# Designing a minibinder against an SRPBCC family protein

The surface covered by this binder combines strands and helices of the target, an SRPBCC family protein from Actinomycetota. Aromatic and aliphatic side chains make up much of it, with polar and charged groups among them. The 79-residue binder meets it mainly through helix 2, helix 3 and a C-terminal tail.

Target sequence: MLRRMDLTKYQHRDSVTVNAAPEAVYAVVADVTRIGELSPVCKRAQWTDDDHTRFTGDNETPERQWTTHCRVDVAEPGKEFAFINCGMDGTHELVRWSYTFAPAGDGTEVTEHWQVLPGYVEYVSGLAPGMDIEELLDGTVPRTKEGIAETLGNLKAVAES

Starting binder sequence: DDDEKEIVKELAAKAEELLNNPNELNEEEIFELFPLYRFFLEDKDEDPDGPIQDALSKFIKRIQPIFPDFFQDHFTSFF

The predicted pose of the binder on its target:
Amino acid sequence: MLRRMDLTKYQHRDSVTVNAAPEAVYAVVADVTRIGELSPVCKRAQWTDDDHTRFTGDNETPERQWTTHCRVDVAEPGKEFAFINCGMDGTHELVRWSYTFAPAGDGTEVTEHWQVLPGYVEYVSGLAPGMDIEELLDGTVPRTKEGIAETLGNLKAVAES
Amino acid sequence: DDDEKEIVKELAAKAEELLNNPNELNEEEIFELFPLYRFFLEDKDEDPDGPIQDALSKFIKRIQPIFPDFFQDHFTSFF
């Protein structure tokens, strides 16, 4: 069953043009301790290793607080910063987040990409058999699109200041 | 048998304690509900004690609605 769920519709990509050089915009994104300036939900993040390959994020809405454990997937200065959310226990790869940076005149076109991974399906199915995973995923897409747009706007504001 | 009935009763009592204030559960407490959910979901209806089986059915119905927010939070928190 896990191999038959099509996750291609559970992704989203959006872009913003930032009036700063690609490596300068990359430096804001790749410093995860600054995530609270960008994200509407993740209020703090901290590196958990000296090589800066793993970090945790402290997330908060009015209703709930939770911690996510992430692994850096790509760190190419001025080109791409990507990480994988491994959830609470770090045993499954749930979601991949990616920021790509391309020159646009004297500035940068930043594209943020969100993609649900097969590990999410395994995670939900293993913990709570019988959950309607498509209903869960369908319910998150509008909020994620909104969050991406807000994060990109905040990134533009921070990087141009 | 009688040992299995006592284990089910103990697990049901633990689940009732966690669900006493379901809106105040932190992520670790919600995570503790998953193995209880799986155990009770797979329990066979061979127990001749009707009150225990009735309580297990009610427990499953109380736990399952808590999970969607937990799973959805992992999507909306990443920027």
């Amino acid at each position: 069953m896990l191999r038959r769920m099509d996750l291609t519709k559970y992704q989203h990509r959006d872009s913003v043009t930032v009036n700063a050089a690609p490596e300068a915009v990359y430096a804001v994104v790749a410093d995860v301790t600054r995530i609270g300036e960008l994200s509407p939900v993740c209020k703090r993040a901290q590196w958990t290793d000296d090589d800066h390959t793993r970090f945790t994020g402290d997330n908060e809405t009015p209703e709930r607080q939770w911690t996510t454990h992430c692994r850096v997937d790509v760190a190419e200065p001025g080109k791409e910063f990507a990480f994988i959310n491994c959830g609470m226990d770090g045993t499954h790869e749930l979601v991949r987040w990616s920021y790509t940076f391309a020159p646009a005149g004297d500035g940068t076109e930043v594209t943020e990409h969100w993609q649900v991974l097969p590990g999410y399906v395994e995670y939900v199915s293993g913990l709570a058999p019988g959950m309607d995973i498509e209903e869960l995923l369908d319910g998150t897409v509008p909020r994620t699109k909104e969050g991406i747009a807000e994060t990109l706007g905040n990134l533009k504001a921070v990087a141009e200041s | 048998d009688d040992d299995e009935k006592e284990i089910v009763k103990e697990l049901a009592a633990k689940a009732e304690e966690l669900l006493n204030n379901p809106n105040e559960l932190n992520e670790e407490e919600i995570f503790e509900l998953f193995p209880l959910y799986r155990f009770f979901l797979e329990d066979k209806d061979e127990d001749p004690d009707g009150p225990i089986q009735d309580a297990l059915s009610k427990f499953i119905k109380r736990i399952q609605p808590i999970f969607p927010d937990f799973f959805q939070d992992h999507f909306t928190s990443f920027f």

Every structure here is computed, and every statement about binding comes from a prediction of the interface rather than a measurement. Each variant is built on and compared with the template, the best design so far. Mutations always refer to the binder.

## 1. Y37H and F75K

Predicted affinity after Y37H and F75K stands far below the template's, and no reliable bound structure emerges. In the template, Y37 on helix 2 hydrogen-bonds to the backbone of target P129, while F75 on helix 3 sits among target V95, V116, Y120 and L137. Burying a charged lysine there is probably costly, though either mutation could contribute.

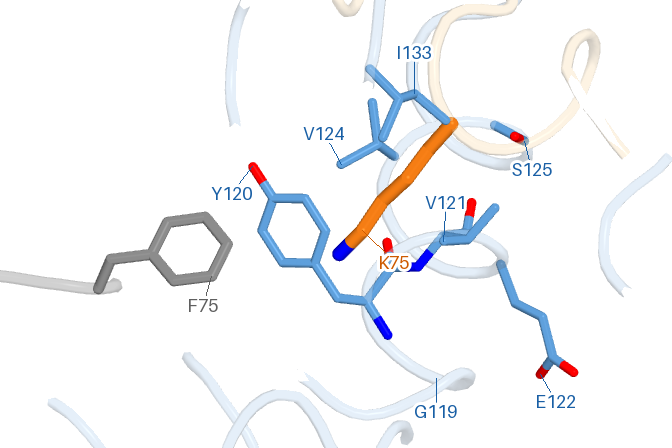
F75K near target Y120 and V124, with the variant laid onto the template's pose (old side chain gray, new orange, target blue). Here and below, any dashes link polar atoms that lie close in one sampled model; some don't hold up in repeat predictions, and the text doesn't count them.

## 2. F34M and F78K

Variant F34M/F78K is predicted to be strongly affinity-lowering, with no dependable pose. F34 on helix 2 normally rests on target L127 and A128, and F78 in the tail on target W97. Methionine stays hydrophobic, so the lysine is the likelier problem.

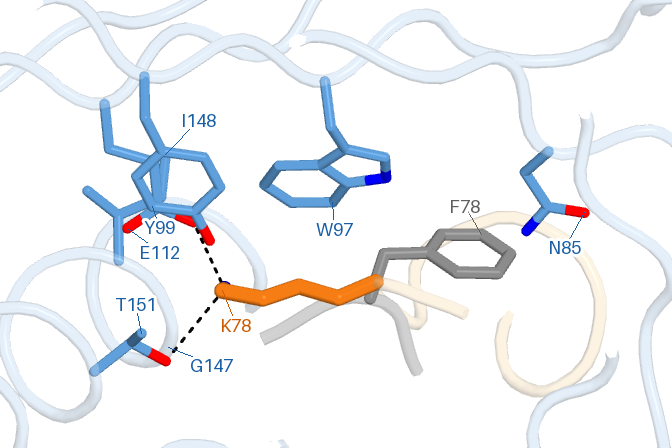
F78K with target W97, Y99 and E112.

## 3. F75H, F78A and F79Y

The F75H/F78A/F79Y variant's affinity is estimated to be far lower than the template's, and its placement is uncertain. Three phenylalanines become smaller or more polar together, including F79, which lies against target I35, F83 and Y99. Lost hydrophobic packing is a plausible cause.

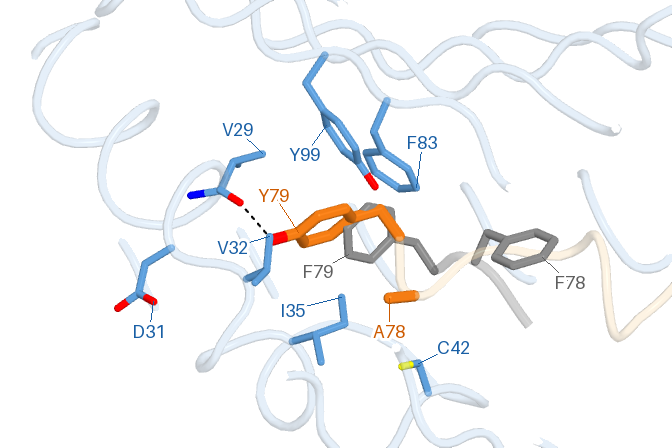
F79Y and F78A with target I35, F83 and Y99.

## 4. Y37F and H74S

Computed affinity after Y37F and H74S falls far below the template's, without a credible complex. Phenylalanine lacks the hydroxyl that tyrosine can offer the backbone of target P129. H74 on helix 3 bonds to target N85 through its own backbone, which serine could also do, so its contacts explain little.

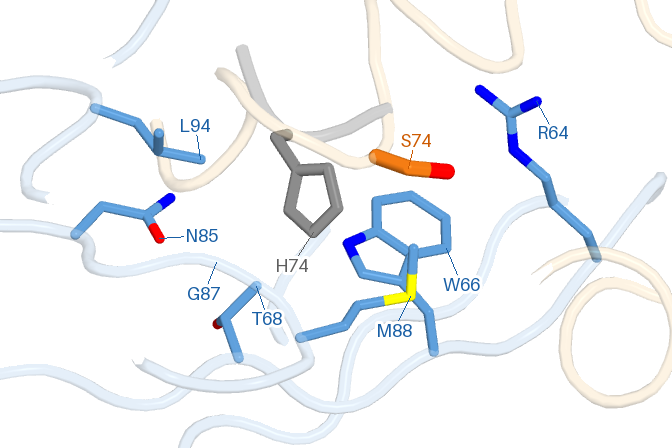
H74S with target W66, N85 and M88.

## 5. Y37M, D73V and F75P

Variant Y37M/D73V/F75P is modelled as sharply affinity-lowering and cannot be placed with confidence. It removes the aromatic rings at 37 and 75, along with the acid that pairs D73 with target R64. Proline may also distort helix 3.

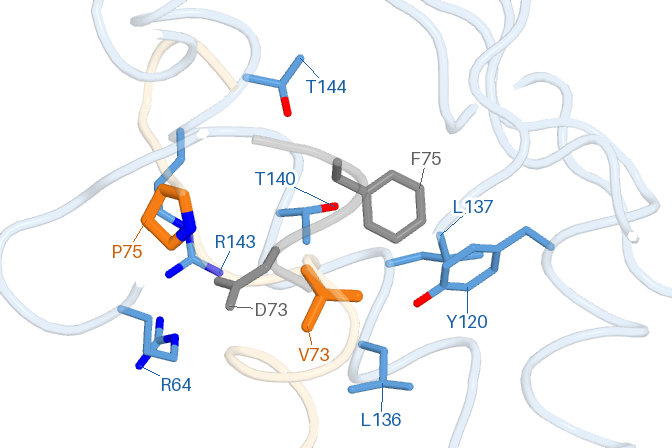
F75P and D73V near target R64, Y120 and T140, with the variant laid onto the template's pose.

## 6. R38I and D73N

The R38I/D73N variant is expected to bind far more weakly than the template, and yields no trustworthy pose. R38 on helix 2 hydrogen-bonds to the backbone of target G126 and L127, which an isoleucine side chain cannot do. Asparagine preserves the shape of D73 but not its charge. The two effects cannot be separated here.

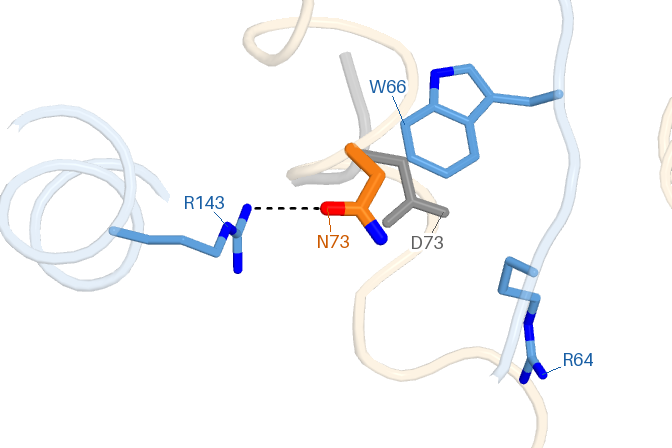
D73N with target R64, W66 and R143.

## 7. P68K and F79N

Predicted affinity after P68K and F79N stands above the template's. On helix 3, P68 touches target M131, whereas K68 forms a salt bridge with target E135 and packs against L136. N79 gives up the phenylalanine's packing and only grazes the target. The new charge pair may account for the gain. Both mutations enter the template.

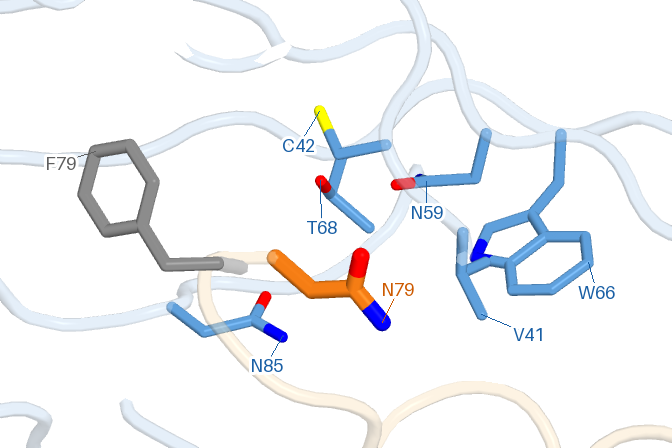
F79N near target V41, C42 and W66, with the old binder laid onto the new pose.

## 8. F31V and T76A

Variant F31V/T76A is predicted to be affinity-preserving. F31 on helix 2 and T76 at the end of helix 3 make only glancing contacts in this template, so there seems little to lose. Valine reaches target M88, and alanine remains marginal. The template is unchanged.

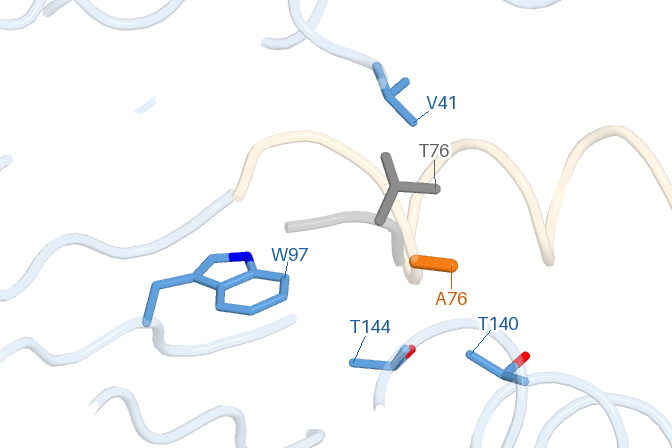
T76A with target V41, W97, T140 and T144.

## 9. L25I and F71R

The L25I/F71R variant's affinity is estimated to be far lower than the template's, with no convincing bound arrangement. Binder loop residue L25 only brushes target R64, but F71 on helix 3 nestles among target Y123, V124, L127, A128 and L136. Placing arginine in that nonpolar patch is the likely cause.

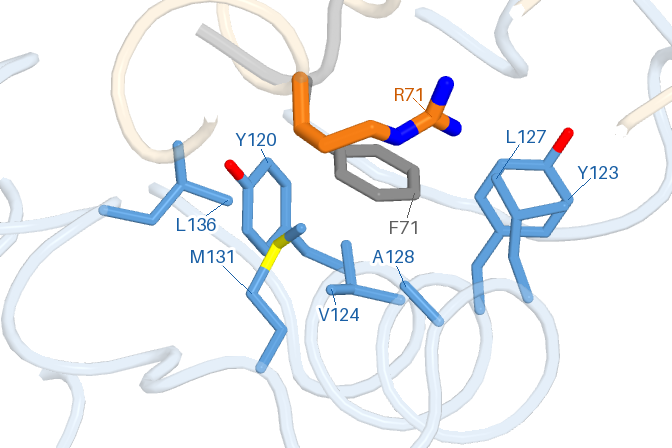
F71R with target Y123, V124, L127 and L136.

## 10. Q72I, D73N, H74Y and T76S

Modelled affinity after Q72I, D73N, H74Y and T76S rises above the template's. Y74 spreads across target W66, T68, G87 and M88 and hydrogen-bonds to the M88 backbone, covering more surface than histidine. N73 exchanges the salt bridge to target R64 for a hydrogen bond to target R143. I72 trades a hydrogen bond to the backbone of target L136 for packing on G139, and S76 settles against target R143 and T144.

All four are carried forward, with no single one isolated. D73N, also present in variant 6, is evidently acceptable in this setting.

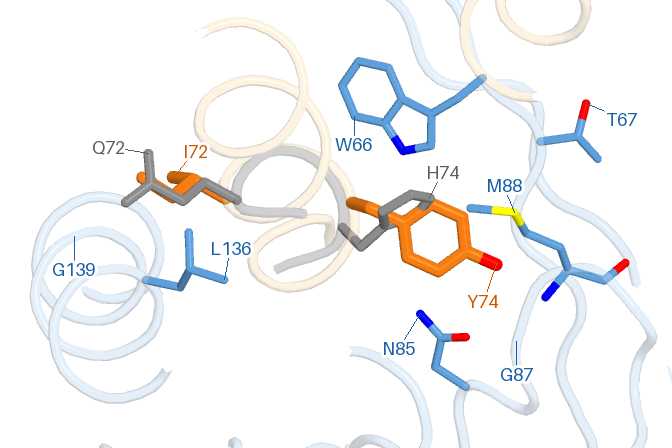
H74Y and Q72I with target W66, M88, L136 and G139.

## 11. E27I, I30E and N73L

Variant E27I/I30E/N73L is computed to be strongly affinity-lowering. On helix 2, E30 gains a salt bridge with target R64, where isoleucine had packed. However, I27 loses glutamate's hydrogen bond to the backbone of target T67, and L73 loses the one to target R143. Those polar links may be worth more than the added charge pair.

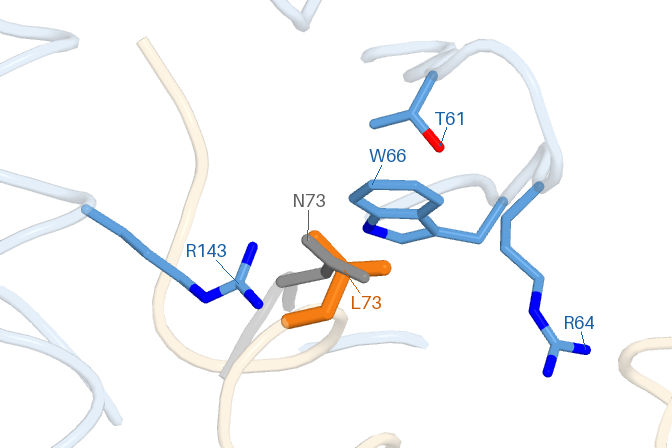
N73L with target R64, W66 and R143.

## 12. I30A and N79E

The I30A/N79E variant's affinity is estimated to be far lower than the template's. Alanine loses the contact between I30 and target R64. Residue 79 leaves target T68, C70 and F83 for P40, V41 and G147. Reduced packing and a charge in largely nonpolar surroundings may both contribute.

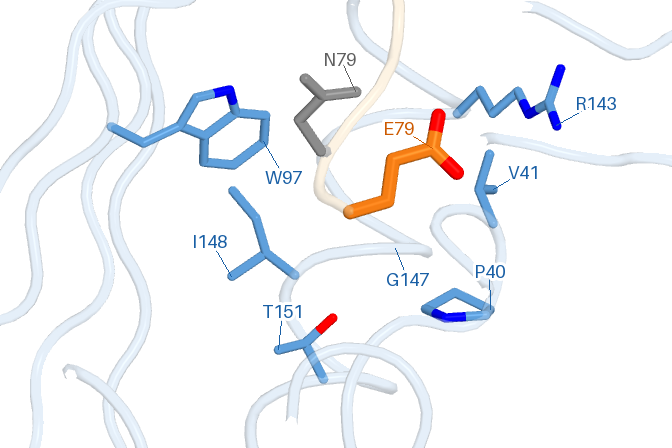
N79E near target P40, V41 and G147, with the old binder laid onto the new pose.

## 13. F34E and L41Q

Predicted affinity after F34E and L41Q stands far below the template's. On helix 2, Q41 still touches target P129 as leucine does, while E34 keeps target L127 but loses A128. Binder Y37 and R38 also lose hydrogen bonds to the target backbone, suggesting that the added polarity unsettles this whole patch.

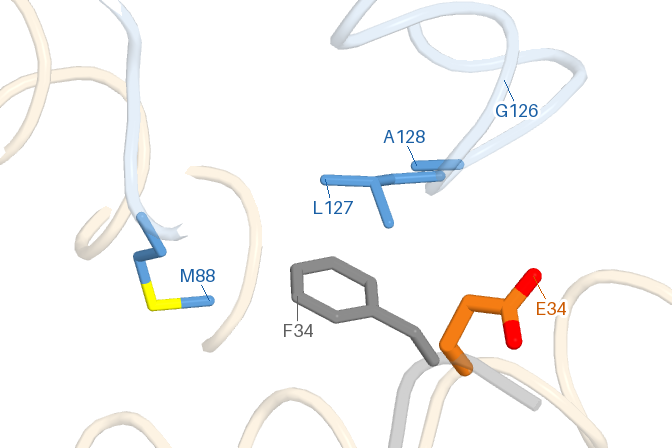
F34E with target M88, L127 and A128.

## 14. F31I, D69E and F78N

Variant F31I/D69E/F78N is predicted to be affinity-enhancing. I31 maintains contact with target M88, and the longer E69 on helix 3 adds packing to the existing salt bridge with target R64. N78 gives up packing on target I35 and Y99 but keeps F83 and W97 and hydrogen-bonds to T68. Binder Y74 also gains hydrogen bonds to target T67 and N85.

Better polar pairing may outweigh the lost ring. All three mutations join the template.

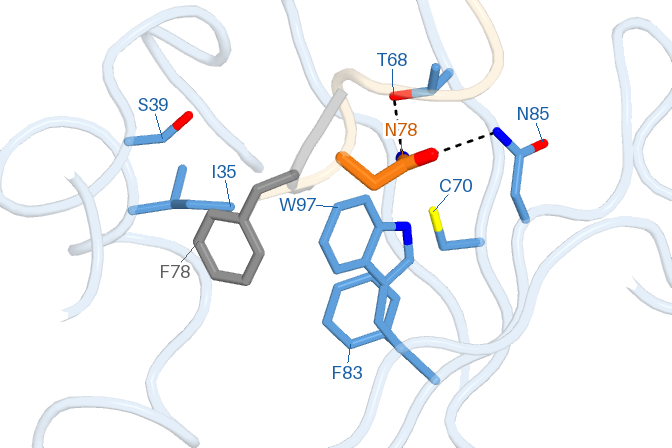
F78N with target T68, F83 and W97.

## 15. R38L, I72R and Y74F

The R38L/I72R/Y74F variant is expected to bind far more weakly than the template. L38 loses the hydrogen bond to the backbone of target L127, and F74 loses tyrosine's bonds to target T67 and N85. R72 reaches the backbone of target E135 and L136, unlike isoleucine, but apparently does not compensate.

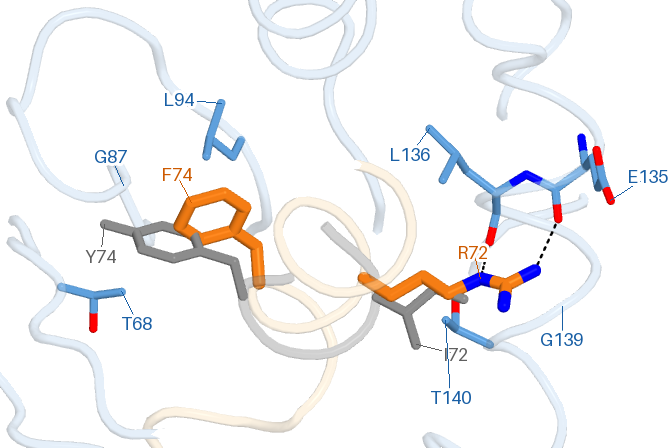
Y74F and I72R with target T68, G87, E135 and L136.

## 16. L41I, Q64N and E69Y

Computed affinity after L41I, Q64N and E69Y stands below the template's. I41 loses its hold on target P129, and shortening binder Q64 on helix 3 leaves only a faint contact with target M131. Y69 replaces the salt bridge to target R64 with hydrogen bonds to target T61 and E63. Several modest losses may add up.

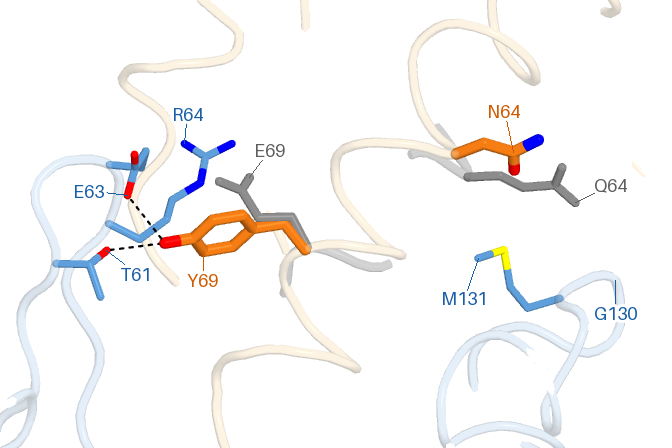
E69Y and Q64N with target E63, R64 and M131.

## 17. F34M and F59L

Variant F34M/F59L is modelled as affinity-preserving and is not adopted. M34 keeps target L127 and swaps A128 for M88, while position 59 on helix 3 makes no lasting contact either way. This tolerance for methionine points toward F78K as the problem in variant 2, although the template has since changed.

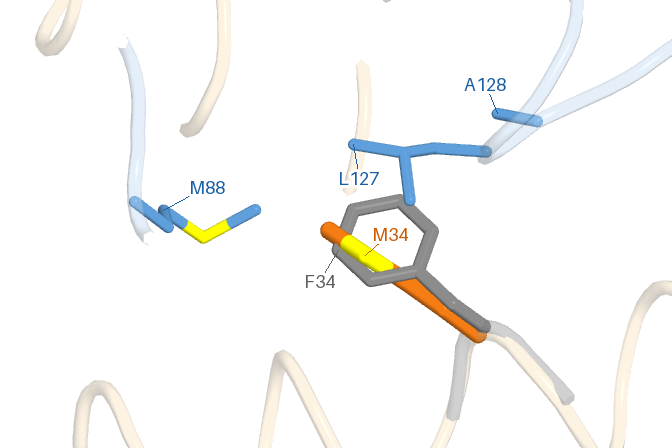
F34M with target M88, L127 and A128.

## 18. R38N, F67Y, Y74L and F75L

The R38N/F67Y/Y74L/F75L variant's affinity is estimated to be far lower than the template's. N38 keeps a hydrogen bond to target L127 but no longer packs against it, and Y67 on helix 3 loses target A128. L74 gives up target W66 and T67, while L75 shifts from target L94 and V95 toward V116 and L137. Leucines may fill this surface less well than aromatic rings.

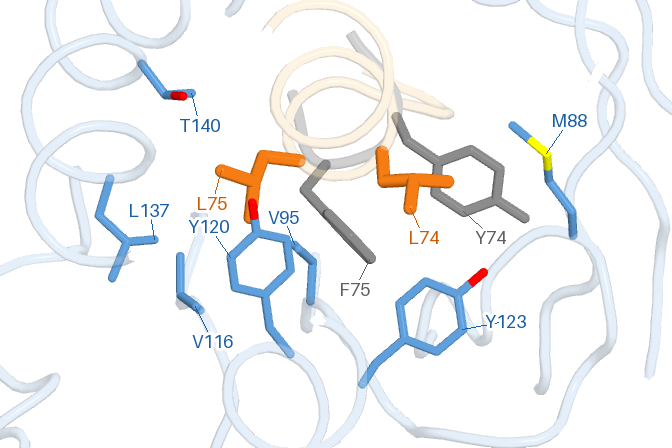
F75L and Y74L with target M88, Y120 and L137.

## What this target wants from a binder

The best design is variant 14, carrying F31I, P68K, D69E, Q72I, D73N, H74Y, T76S, F78N and F79N. Its interface is confidently modelled, and its predicted affinity is far above the starting binder's.

Final binder sequence: DDDEKEIVKELAAKAEELLNNPNELNEEEIIELFPLYRFFLEDKDEDPDGPIQDALSKFIKRIQPIFKEFFINYFSSNN

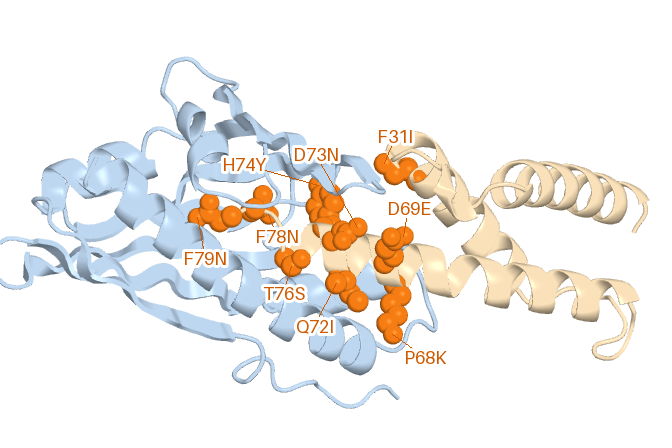
The final complex, with the target pale blue, the binder pale orange and the changed side chains as orange spheres.

The predictions favor an aromatic core on helix 3: F71 against target V124, L127 and L136, F75 against target L94, V95 and Y120, and Y74 across target W66 and M88, with a hydrogen bond to T67. On helix 2, they favor phenylalanine or methionine at 34, plus Y37 and R38 to bond with the target backbone at P129 and L127.

Around this core they favor matched polar groups: K68 for target E135, an acid at 69 for target R64, N73 for target R143 and E27 for the backbone of target T67. The tail accommodates small, neutral asparagines at 78 and 79.

Because every variant combines mutations, the assignments to individual positions remain inferences. The predictions argue against charges at 34, 71, 75, 78 and 79, and against stripping hydrogen-bonding groups from 27, 37, 38, 73 and 74.